The target is a DUF4258 domain-containing protein from Bacillota.

Target sequence: MNIVDIRNAITKCPIEYSAHCFKRMLERGITRANVIECINNGEIIEDYPLQVENKSAESFPSCLILGMRVADNTQIHVVVGYNGYKLLIISVYYPDLEHWSEDYKTRRK

Starting nanobody, numbered sequentially rather than by an antibody scheme: QVQLQESGGGLVQAGGSLRLSCTTSGFISILLPESWFRQAPGEEREFVGEISPASGRTRYADSVKGRFTISRDNAKNTFYLQMNSLKTEDTAVYYCARGDNVYGSDSVSEYDPWGQGTQVTVSS

Predicted starting complex, target first:
Amino acid sequence: MNIVDIRNAITKCPIEYSAHCFKRMLERGITRANVIECINNGEIIEDYPLQVENKSAESFPSCLILGMRVADNTQIHVVVGYNGYKLLIISVYYPDLEHWSEDYKTRRK
Amino acid sequence: QVQLQESGGGLVQAGGSLRLSCTTSGFISILLPESWFRQAPGEEREFVGEISPASGRTRYADSVKGRFTISRDNAKNTFYLQMNSLKTEDTAVYYCARGDNVYGSDSVSEYDPWGQGTQVTVSS
Repeated sequence: MNIVDIRNAITKCPIEYSAHCFKRMLERGITRANVIECINNGEIIEDYPLQVENKSAESFPSCLILGMRVADNTQIHVVVGYNGYKLLIISVYYPDLEHWSEDYKTRRK
Repeated sequence: QVQLQESGGGLVQAGGSLRLSCTTSGFISILLPESWFRQAPGEEREFVGEISPASGRTRYADSVKGRFTISRDNAKNTFYLQMNSLKTEDTAVYYCARGDNVYGSDSVSEYDPWGQGTQVTVSS
């Protein structure tokens, strides 16, 4: 996936949040506006094309975006799916240094 | 909306084997880990193991290492817990769950959604 295409999708396509994603955003104090900021200022740090097809589940190409909440420059990870017609926000969380490099872009061993 | 459903629980004698399945419906992302937890009566849910769908890597709680194996059938969006050399201490309700971030965790708070659970009873 290309970050420019995802940014364009914000303005041209429906944006859906899963119910569990919204629940976690409320618990973590992350708003929909914060997610949009992160996509607009962020970069794709992991990219996964569609790898599974079956009739019991729908799969999208998905990626992990590292971006920032503008108000306080807090770095946020956003997991996004995009199929050309809608953008799905799958997960939103604060990365930590136990699992990530100091720049939050590389998984630690 | 993502839903998970466990199957395959039952009664088995100590030393025996059992295979659990977790079928996922709704949107699937291979970025998020898939895990098994268990809960004995009066206990908190405890981590059993997980698989990372993108890499296929697995990891396990120390109490089940060498006896339990997690695998995934990507065509069916189903992942499995193969339990061998079962002990009476393995008696619990087993839950499958999806991680809500891309790294693995032993903490129940890092997983949503969950299946409804399937009972495994190991008799002596």

All structures here are predicted, and every effect on binding is a computed judgment of the modelled interface, not a measurement.

## Step 1: S29T+I30T+R57H

The starting nanobody is the first template. In CDR1, Ser29 hydrogen-bonds to target Ser62 and touches Ile90, while Ile30 rests against target Tyr48 and Gln51. In CDR2, Arg57 sits near the target's like-charged Lys109.

Predicted binding is unchanged, so the template stays. Thr29 does what serine did, Thr30 only grazes target Tyr48, and His57 has no lasting contact. Relief of charge repulsion may offset the lost packing.

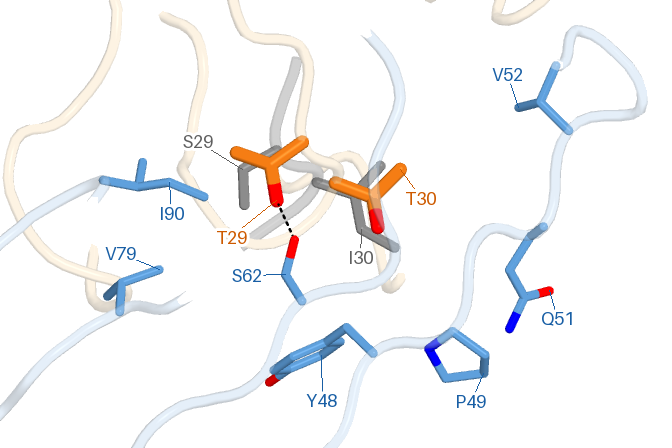
S29T and I30T near target Tyr48, Gln51, Ser62 and Ile90, with old side chains gray, new ones orange and target residues blue. In every panel, a dashed line is a polar contact in that particular model; the discussion ignores those that don't recur across predictions.

## Step 2: L31Q+S109E

Leu31 of CDR1 nestles among target Tyr48, Ser62, Cys63 and Val79. Ser109 of CDR3 makes a backbone hydrogen bond to target Arg24.

The pair is predicted to be neutral and is dropped. Gln31 still meets target Tyr48 and Val79 and bonds to Ser62, but binder Ser29 loses its contacts, which looks like an even trade. Glu109 keeps the backbone bond, which needs no particular side chain.

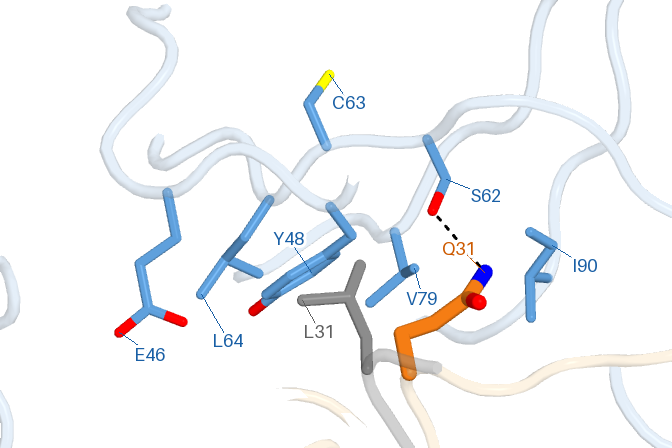
L31Q among target Tyr48, Ser62 and Val79.

## Step 3: G26S+L31F

Gly26 in CDR1 shares a backbone hydrogen bond with target Glu58, and Leu31 occupies the target patch around Tyr48 and Val79.

The modelled interface is no better or worse, and the template stands. Ser26 loses the bond, and Phe31 reaches only target Tyr48 and Ser62. Apparently neither that bond nor leucine's full set of contacts is essential.

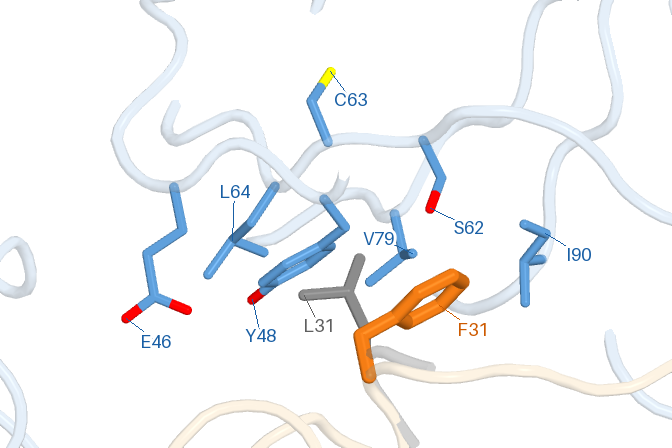
L31F beside target Tyr48, Ser62 and Val79.

## Step 4: D100Y+D112Q

Both swaps remove a negative charge from CDR3. Asp100 forms salt bridges with target Arg24 and Arg28 and a backbone bond to Ser91. Asp112 leans on target His20.

Predicted binding stays level, and neither swap is kept. Tyr100 retains the backbone bond, lies against target Cys21, Arg24, Ser91 and Val92, and bonds to the Val92 backbone. Gln112 hydrogen-bonds to target His20 and Arg24. These gains plausibly make up for the salt bridges.

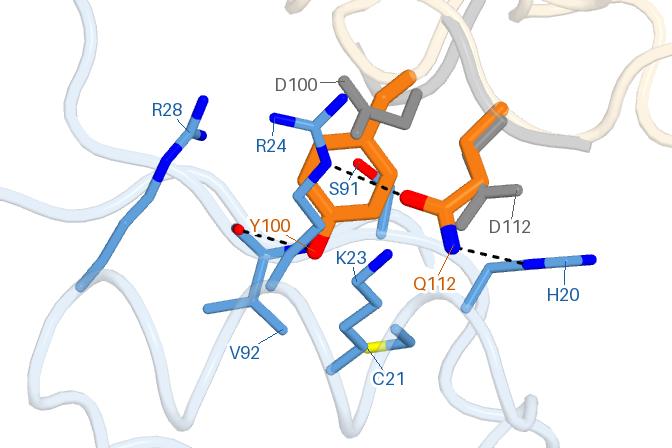
D100Y and D112Q with target His20, Arg24, Arg28 and Val92.

## Step 5: I30F+P53L

Ile30 contacts target Tyr48 and Gln51, whereas Pro53 in CDR2 has no consistent partner.

This variant is expected to be a stronger binder and becomes the template. Phe30 rests on target Tyr48, Leu53 just brushes the same ring, and binder Tyr111 loses its backbone bond to target Arg24. The contacts don't explain the gain, though replacing proline might let CDR2 settle differently.

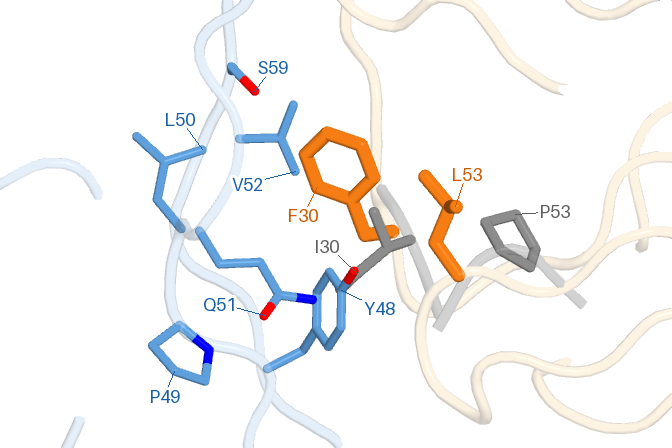
I30F and P53L near target Tyr48, Leu50 and Gln51.

## Step 6: G26L+D100L

Gly26 now skims target Ala57 and Glu58. Asp100 holds its salt bridges to target Arg24 and Arg28 and also bonds to His20.

The swaps are predicted to destabilize the complex and are discarded. Leu26 presses against target Glu58 and Phe60, but binder Ile28 loses its backbone bond to Glu58. Leu100 still touches target Arg24 but, unlike tyrosine earlier, adds no hydrogen bond in place of the salt bridges. Either loss could be responsible.

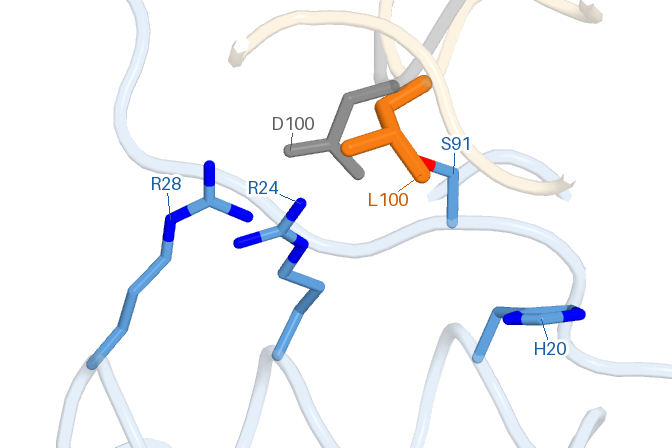
D100L facing target His20, Arg24, Arg28 and Ser91.

## Step 7: S29R+L32R

Two arginines go into CDR1. Ser29 bonds to target Ser62 and lies on Ile90, which binder Leu32 touches only lightly.

Predicted binding is sharply reduced, so the template is retained. The nanobody can no longer be placed reliably, leaving no new contacts to read. Long, charged side chains may fit poorly beside the target's hydrophobic Ile90, but this step cannot separate the two swaps.

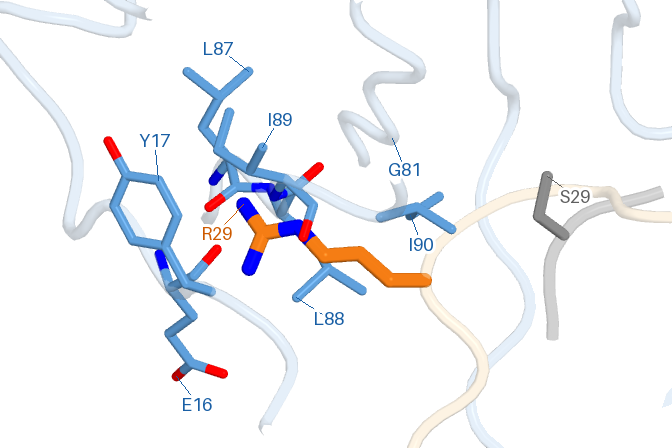
S29R, with the variant laid onto the earlier design's pose, near target Glu16, Leu88 and Ile90.

## Step 8: F30L+L32Y

Within CDR1, Phe30 sits against target Tyr48, and Leu32 is at the edge of target Ile90.

The modelled interface deteriorates severely, and the pair is rejected. No trustworthy binding geometry emerges. Losing the ring at position 30 could matter, or tyrosine may be too bulky for position 32.

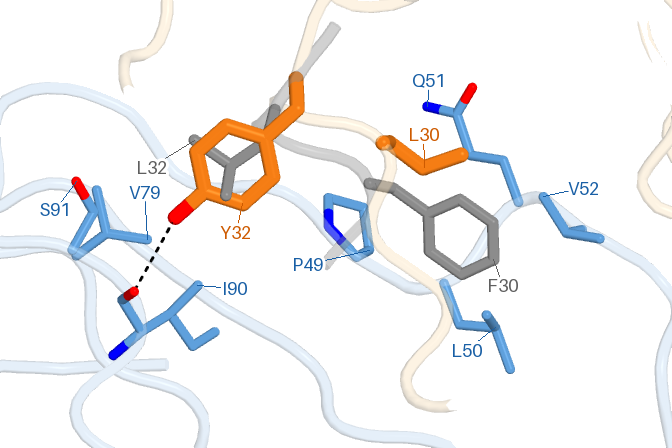
F30L and L32Y with target Leu50, Gln51, Val79 and Ile90.

## Step 9: S29R+F30L+Y103H

Ser29 contacts target Ser62 and Ile90, and Phe30 contacts target Tyr48. In CDR3, Tyr103 hydrogen-bonds to target Asp96 and lies against His99 and Trp100.

The combination is predicted to be neutral, leaving the template in place. Arg29 bonds to target Ser18 and still touches Ile90, while Leu30 disengages. His103 meets target Tyr93 and His99 and bonds to Trp100. Since S29R and F30L are tolerated here, the Leu32 swaps are the likelier cause of the previous two collapses.

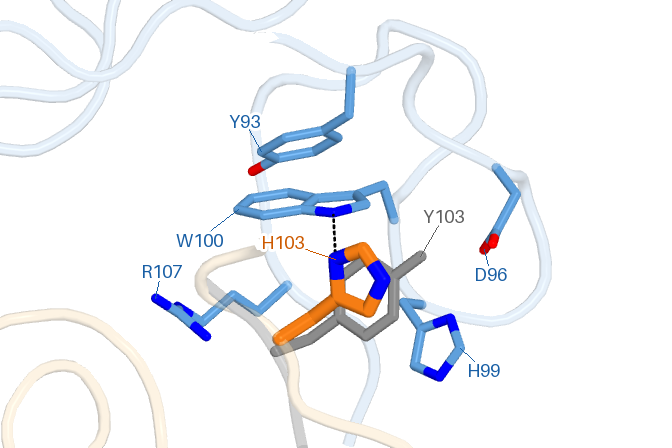
Y103H beside target Tyr93, Asp96, His99 and Trp100.

## Step 10: L53M+N101Y+D112Q

Leu53 grazes target Tyr48, and Asn101 of CDR3 rests on target Tyr93. In this template, Asp112 bonds to target His20 and forms salt bridges with Lys23 and Arg24.

Predicted binding is essentially unchanged, and nothing carries forward. Met53 remains peripheral, Tyr101 adds a hydrogen bond to target Arg28, and Gln112 holds target His20 without the salt bridges. Binder Gly26 also regains its bond to target Glu58, so gains and losses may cancel.

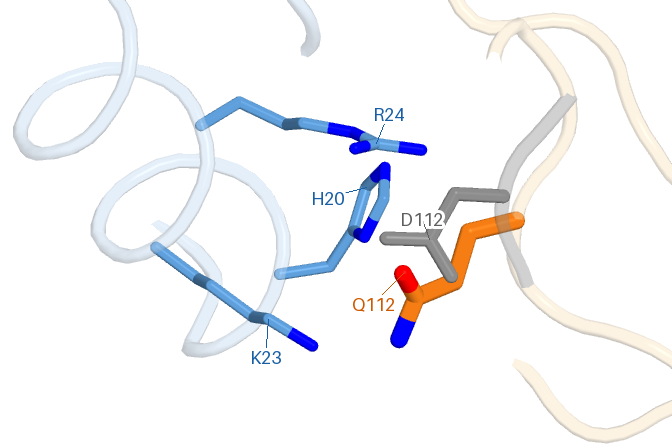
D112Q next to target His20, Lys23 and Arg24.

## Step 11: I28T+L32F+Y103K

Ile28 in CDR1 pairs backbone to backbone with target Glu58, and Leu32 brushes target Ile90. Tyr103 engages target Asp96, His99 and Trp100.

A much weaker binder is expected, so the template holds. Without a dependable pose, the cause is uncertain. Still, this is another collapse involving Leu32, now with a purely hydrophobic replacement. Leucine's shape may be what counts, perhaps by supporting the CDR1 conformation.

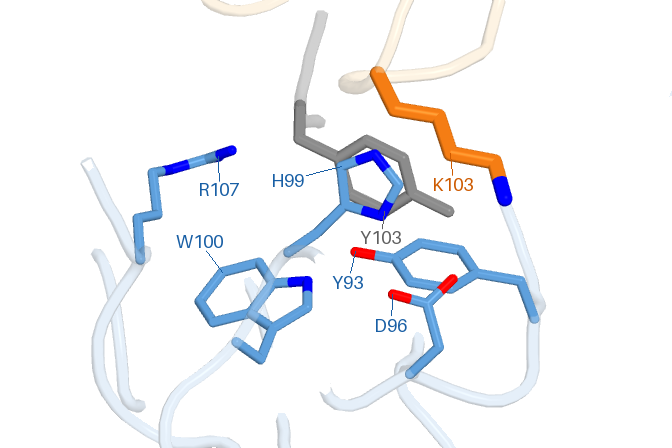
Y103K with target Asp96, His99 and Trp100.

## Step 12: L31A+V102T

Leu31 touches target Tyr48, Ser62, Cys63, Leu64 and Val79. Val102 in CDR3 lies against target Trp100 and Arg107, with a backbone bond to the latter.

Together the swaps are predicted to stabilize the complex, giving a new template. Ala31 keeps only target Tyr48 and Val79, while binder Phe30 picks up target Gln51. Thr102 retains the backbone bond, settles against target Leu64 and Tyr93, and hydrogen-bonds to Tyr93. Threonine offers roughly valine's shape plus a hydroxyl, and alanine may give CDR1 room to adjust. Either could supply the gain.

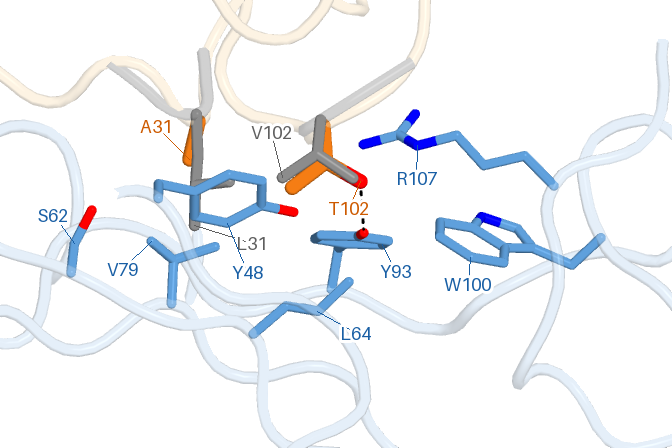
V102T and L31A among target Tyr48, Leu64, Val79, Tyr93 and Arg107.

## Step 13: F27D+Y111G

Phe27 of CDR1 is tucked against target Phe60 and Leu88. Tyr111 of CDR3 again has its backbone bond to target Arg24.

The pair is predicted to be strongly deleterious and is set aside. No convincing arrangement of the complex remains. A carboxylate is probably a poor substitute for a ring on this hydrophobic patch, although glycine could also loosen CDR3.

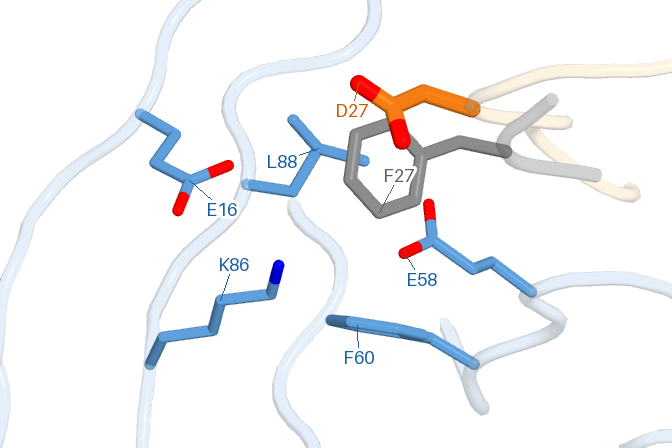
F27D, with the variant overlaid on the earlier design's pose, near target Glu58, Phe60 and Leu88.

## Step 14: L32N+Y103Q+P113T

Leu32 lightly touches target Ile90 and Ser91. In CDR3, Tyr103 now rests on target Tyr93 and His99, and Pro113 on target His20.

Predicted binding is reduced, and the template stays. Gln103 gains hydrogen bonds to target Asp96, His99 and Trp100, but Thr113 only skims target His20. Asn32 remains marginal, and binder Ser29 loses its bond to target Ser62. A disturbed CDR1 may outweigh the added bonds, consistent with the other Leu32 variants.

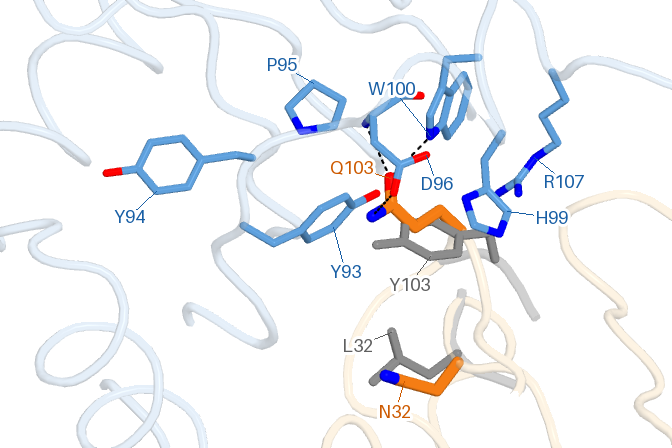
Y103Q and L32N, with target Tyr93, Asp96, His99 and Trp100 drawn.

## Step 15: S55G+N101V+S109K

Ser55 in CDR2 has no stable contact. Asn101 leans on target Tyr93, and Ser109 bonds through its backbone to target Arg24.

The modelled interface improves greatly, and all three swaps enter the template. Locally little changes: Gly55 grazes target Arg107, and Val101 and Lys109 keep the old partners. In CDR1, however, Phe27 reaches target Ser18, Ile28 adds a backbone bond with target Phe60, and Phe30 meets target Leu50. Valine may suit the target's tyrosine ring better, and glycine may let the nanobody reseat, but no single swap can be credited.

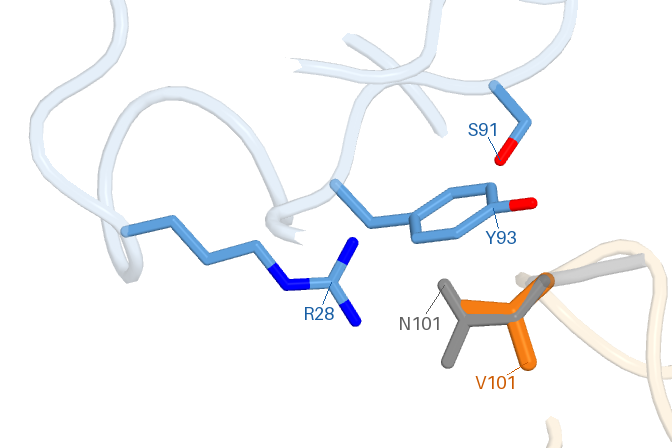
N101V beside target Arg28, Ser91 and Tyr93.

## Step 16: F30Y+D100E+Y103R

Phe30 lies on target Leu50 and Gln51. Asp100 fits against target His20 and Arg24 while bridging to Arg24 and Arg28. Tyr103 contacts target Tyr93 and His99.

This set is expected to give a weaker binder and is not adopted. Tyr30 keeps the same partners, Glu100 keeps the salt bridges but loses the packing, and Arg103 pairs with target Asp96. Neither binder residue 102 nor 103 now packs against target Tyr93. The extra charge pair seemingly cannot repay a looser fit.

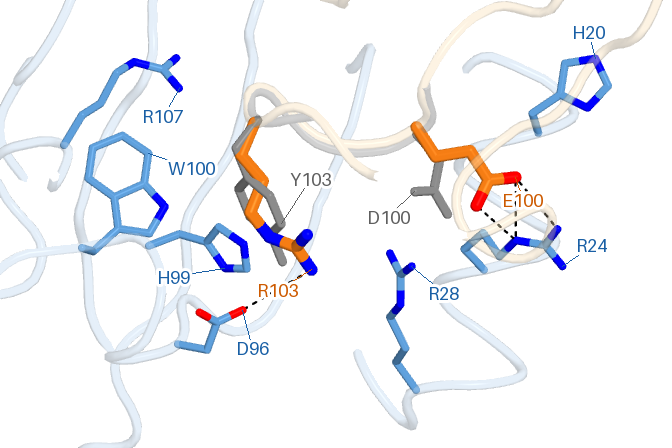
D100E and Y103R with target Arg24, Arg28, Asp96 and His99.

## Step 17: A31L+G55T

Both swaps enlarge a small residue. Ala31 touches target Tyr48, and Gly55 just reaches target Arg107.

The change is predicted to be deleterious, so the template is kept. Leu31 recovers its broad contacts and Thr55 rests on target Arg107. Meanwhile, binder Phe27 loses target Ser18, and binder Ile28 loses target Ser59 and the backbone bond to Phe60. Added bulk at one or both sites probably undoes part of the CDR1 seating gained in step 15.

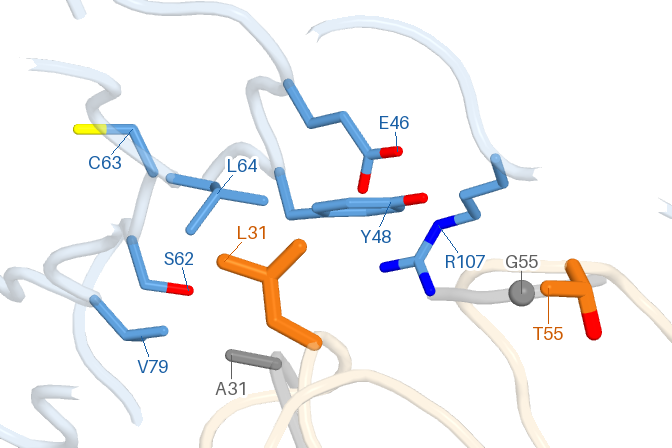
A31L and G55T near target Tyr48, Leu64, Val79 and Arg107.

## Step 18: I28V+Y103F

Ile28 touches target Asn54, Ala57 and Ser59 and shares backbone bonds with Glu58 and Phe60. Tyr103 sits against target Tyr93 and His99.

Predicted binding is unchanged, as is the template. Val28 keeps both backbone bonds and its contact with target Ser59, and Phe103 keeps both partners. The extra carbon of isoleucine and the hydroxyl of tyrosine appear dispensable.

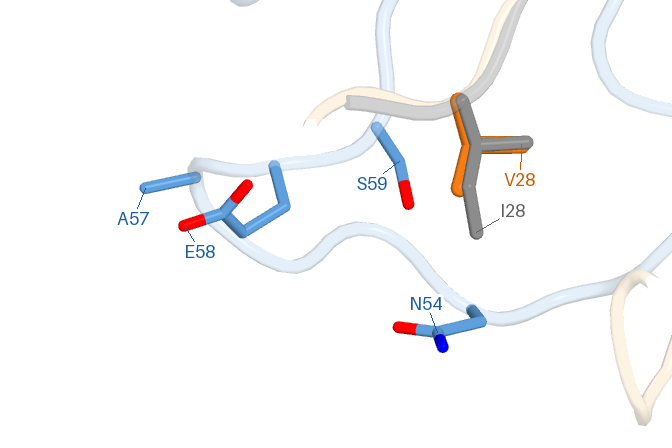
I28V alongside target Asn54, Ala57, Glu58 and Ser59.

## What this target wants

The best design comes from step 15 and carries I30F+L31A+P53L+S55G+N101V+V102T+S109K. Its interface is confidently modelled, and it is expected to be a much stronger binder than the starting nanobody.

Final sequence: QVQLQESGGGLVQAGGSLRLSCTTSGFISFALPESWFRQAPGEEREFVGEISLAGGRTRYADSVKGRFTISRDNAKNTFYLQMNSLKTEDTAVYYCARGDVTYGSDSVKEYDPWGQGTQVTVSS

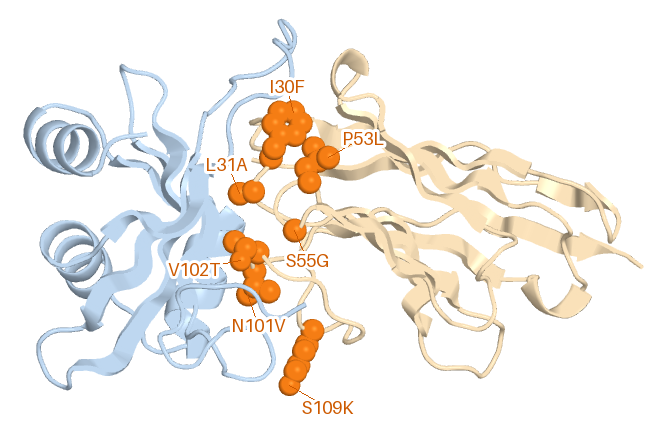
The whole final complex, with the target pale blue, the binder pale orange and side chains that differ from the start as orange spheres.

The predictions favor a closely seated CDR1. That means an aromatic at binder position 27 against target Phe60, Leu88 and Ile90, and an aliphatic residue at 28 whose backbone pairs with target Glu58 and Phe60. Ser29 bonds to target Ser62 and Phe30 covers target Leu50 and Gln51, though both positions accept alternatives. In the final arrangement, small residues at 31 and 55 are favored as a pair.

In CDR3, the predictions favor Asp100 and Asp112 facing the target's basic patch of Lys23, Arg24 and Arg28, although hydrogen-bonding Tyr100 and Gln112 can stand in. Around target Tyr93, the preferred combination is a compact hydrophobe at 101, a small hydroxyl-bearing residue at 102 and an aromatic at 103.

Above all, avoid replacing binder Leu32: despite its modest contact, every variant lacking it has reduced predicted binding. Be wary too of an acid at 27, glycine at 111, and leucine or glutamate at 100, remembering that each was tried only alongside other swaps. Extra local contacts tend not to pay off in these models when CDR1 loses its own hydrogen bonds to the target.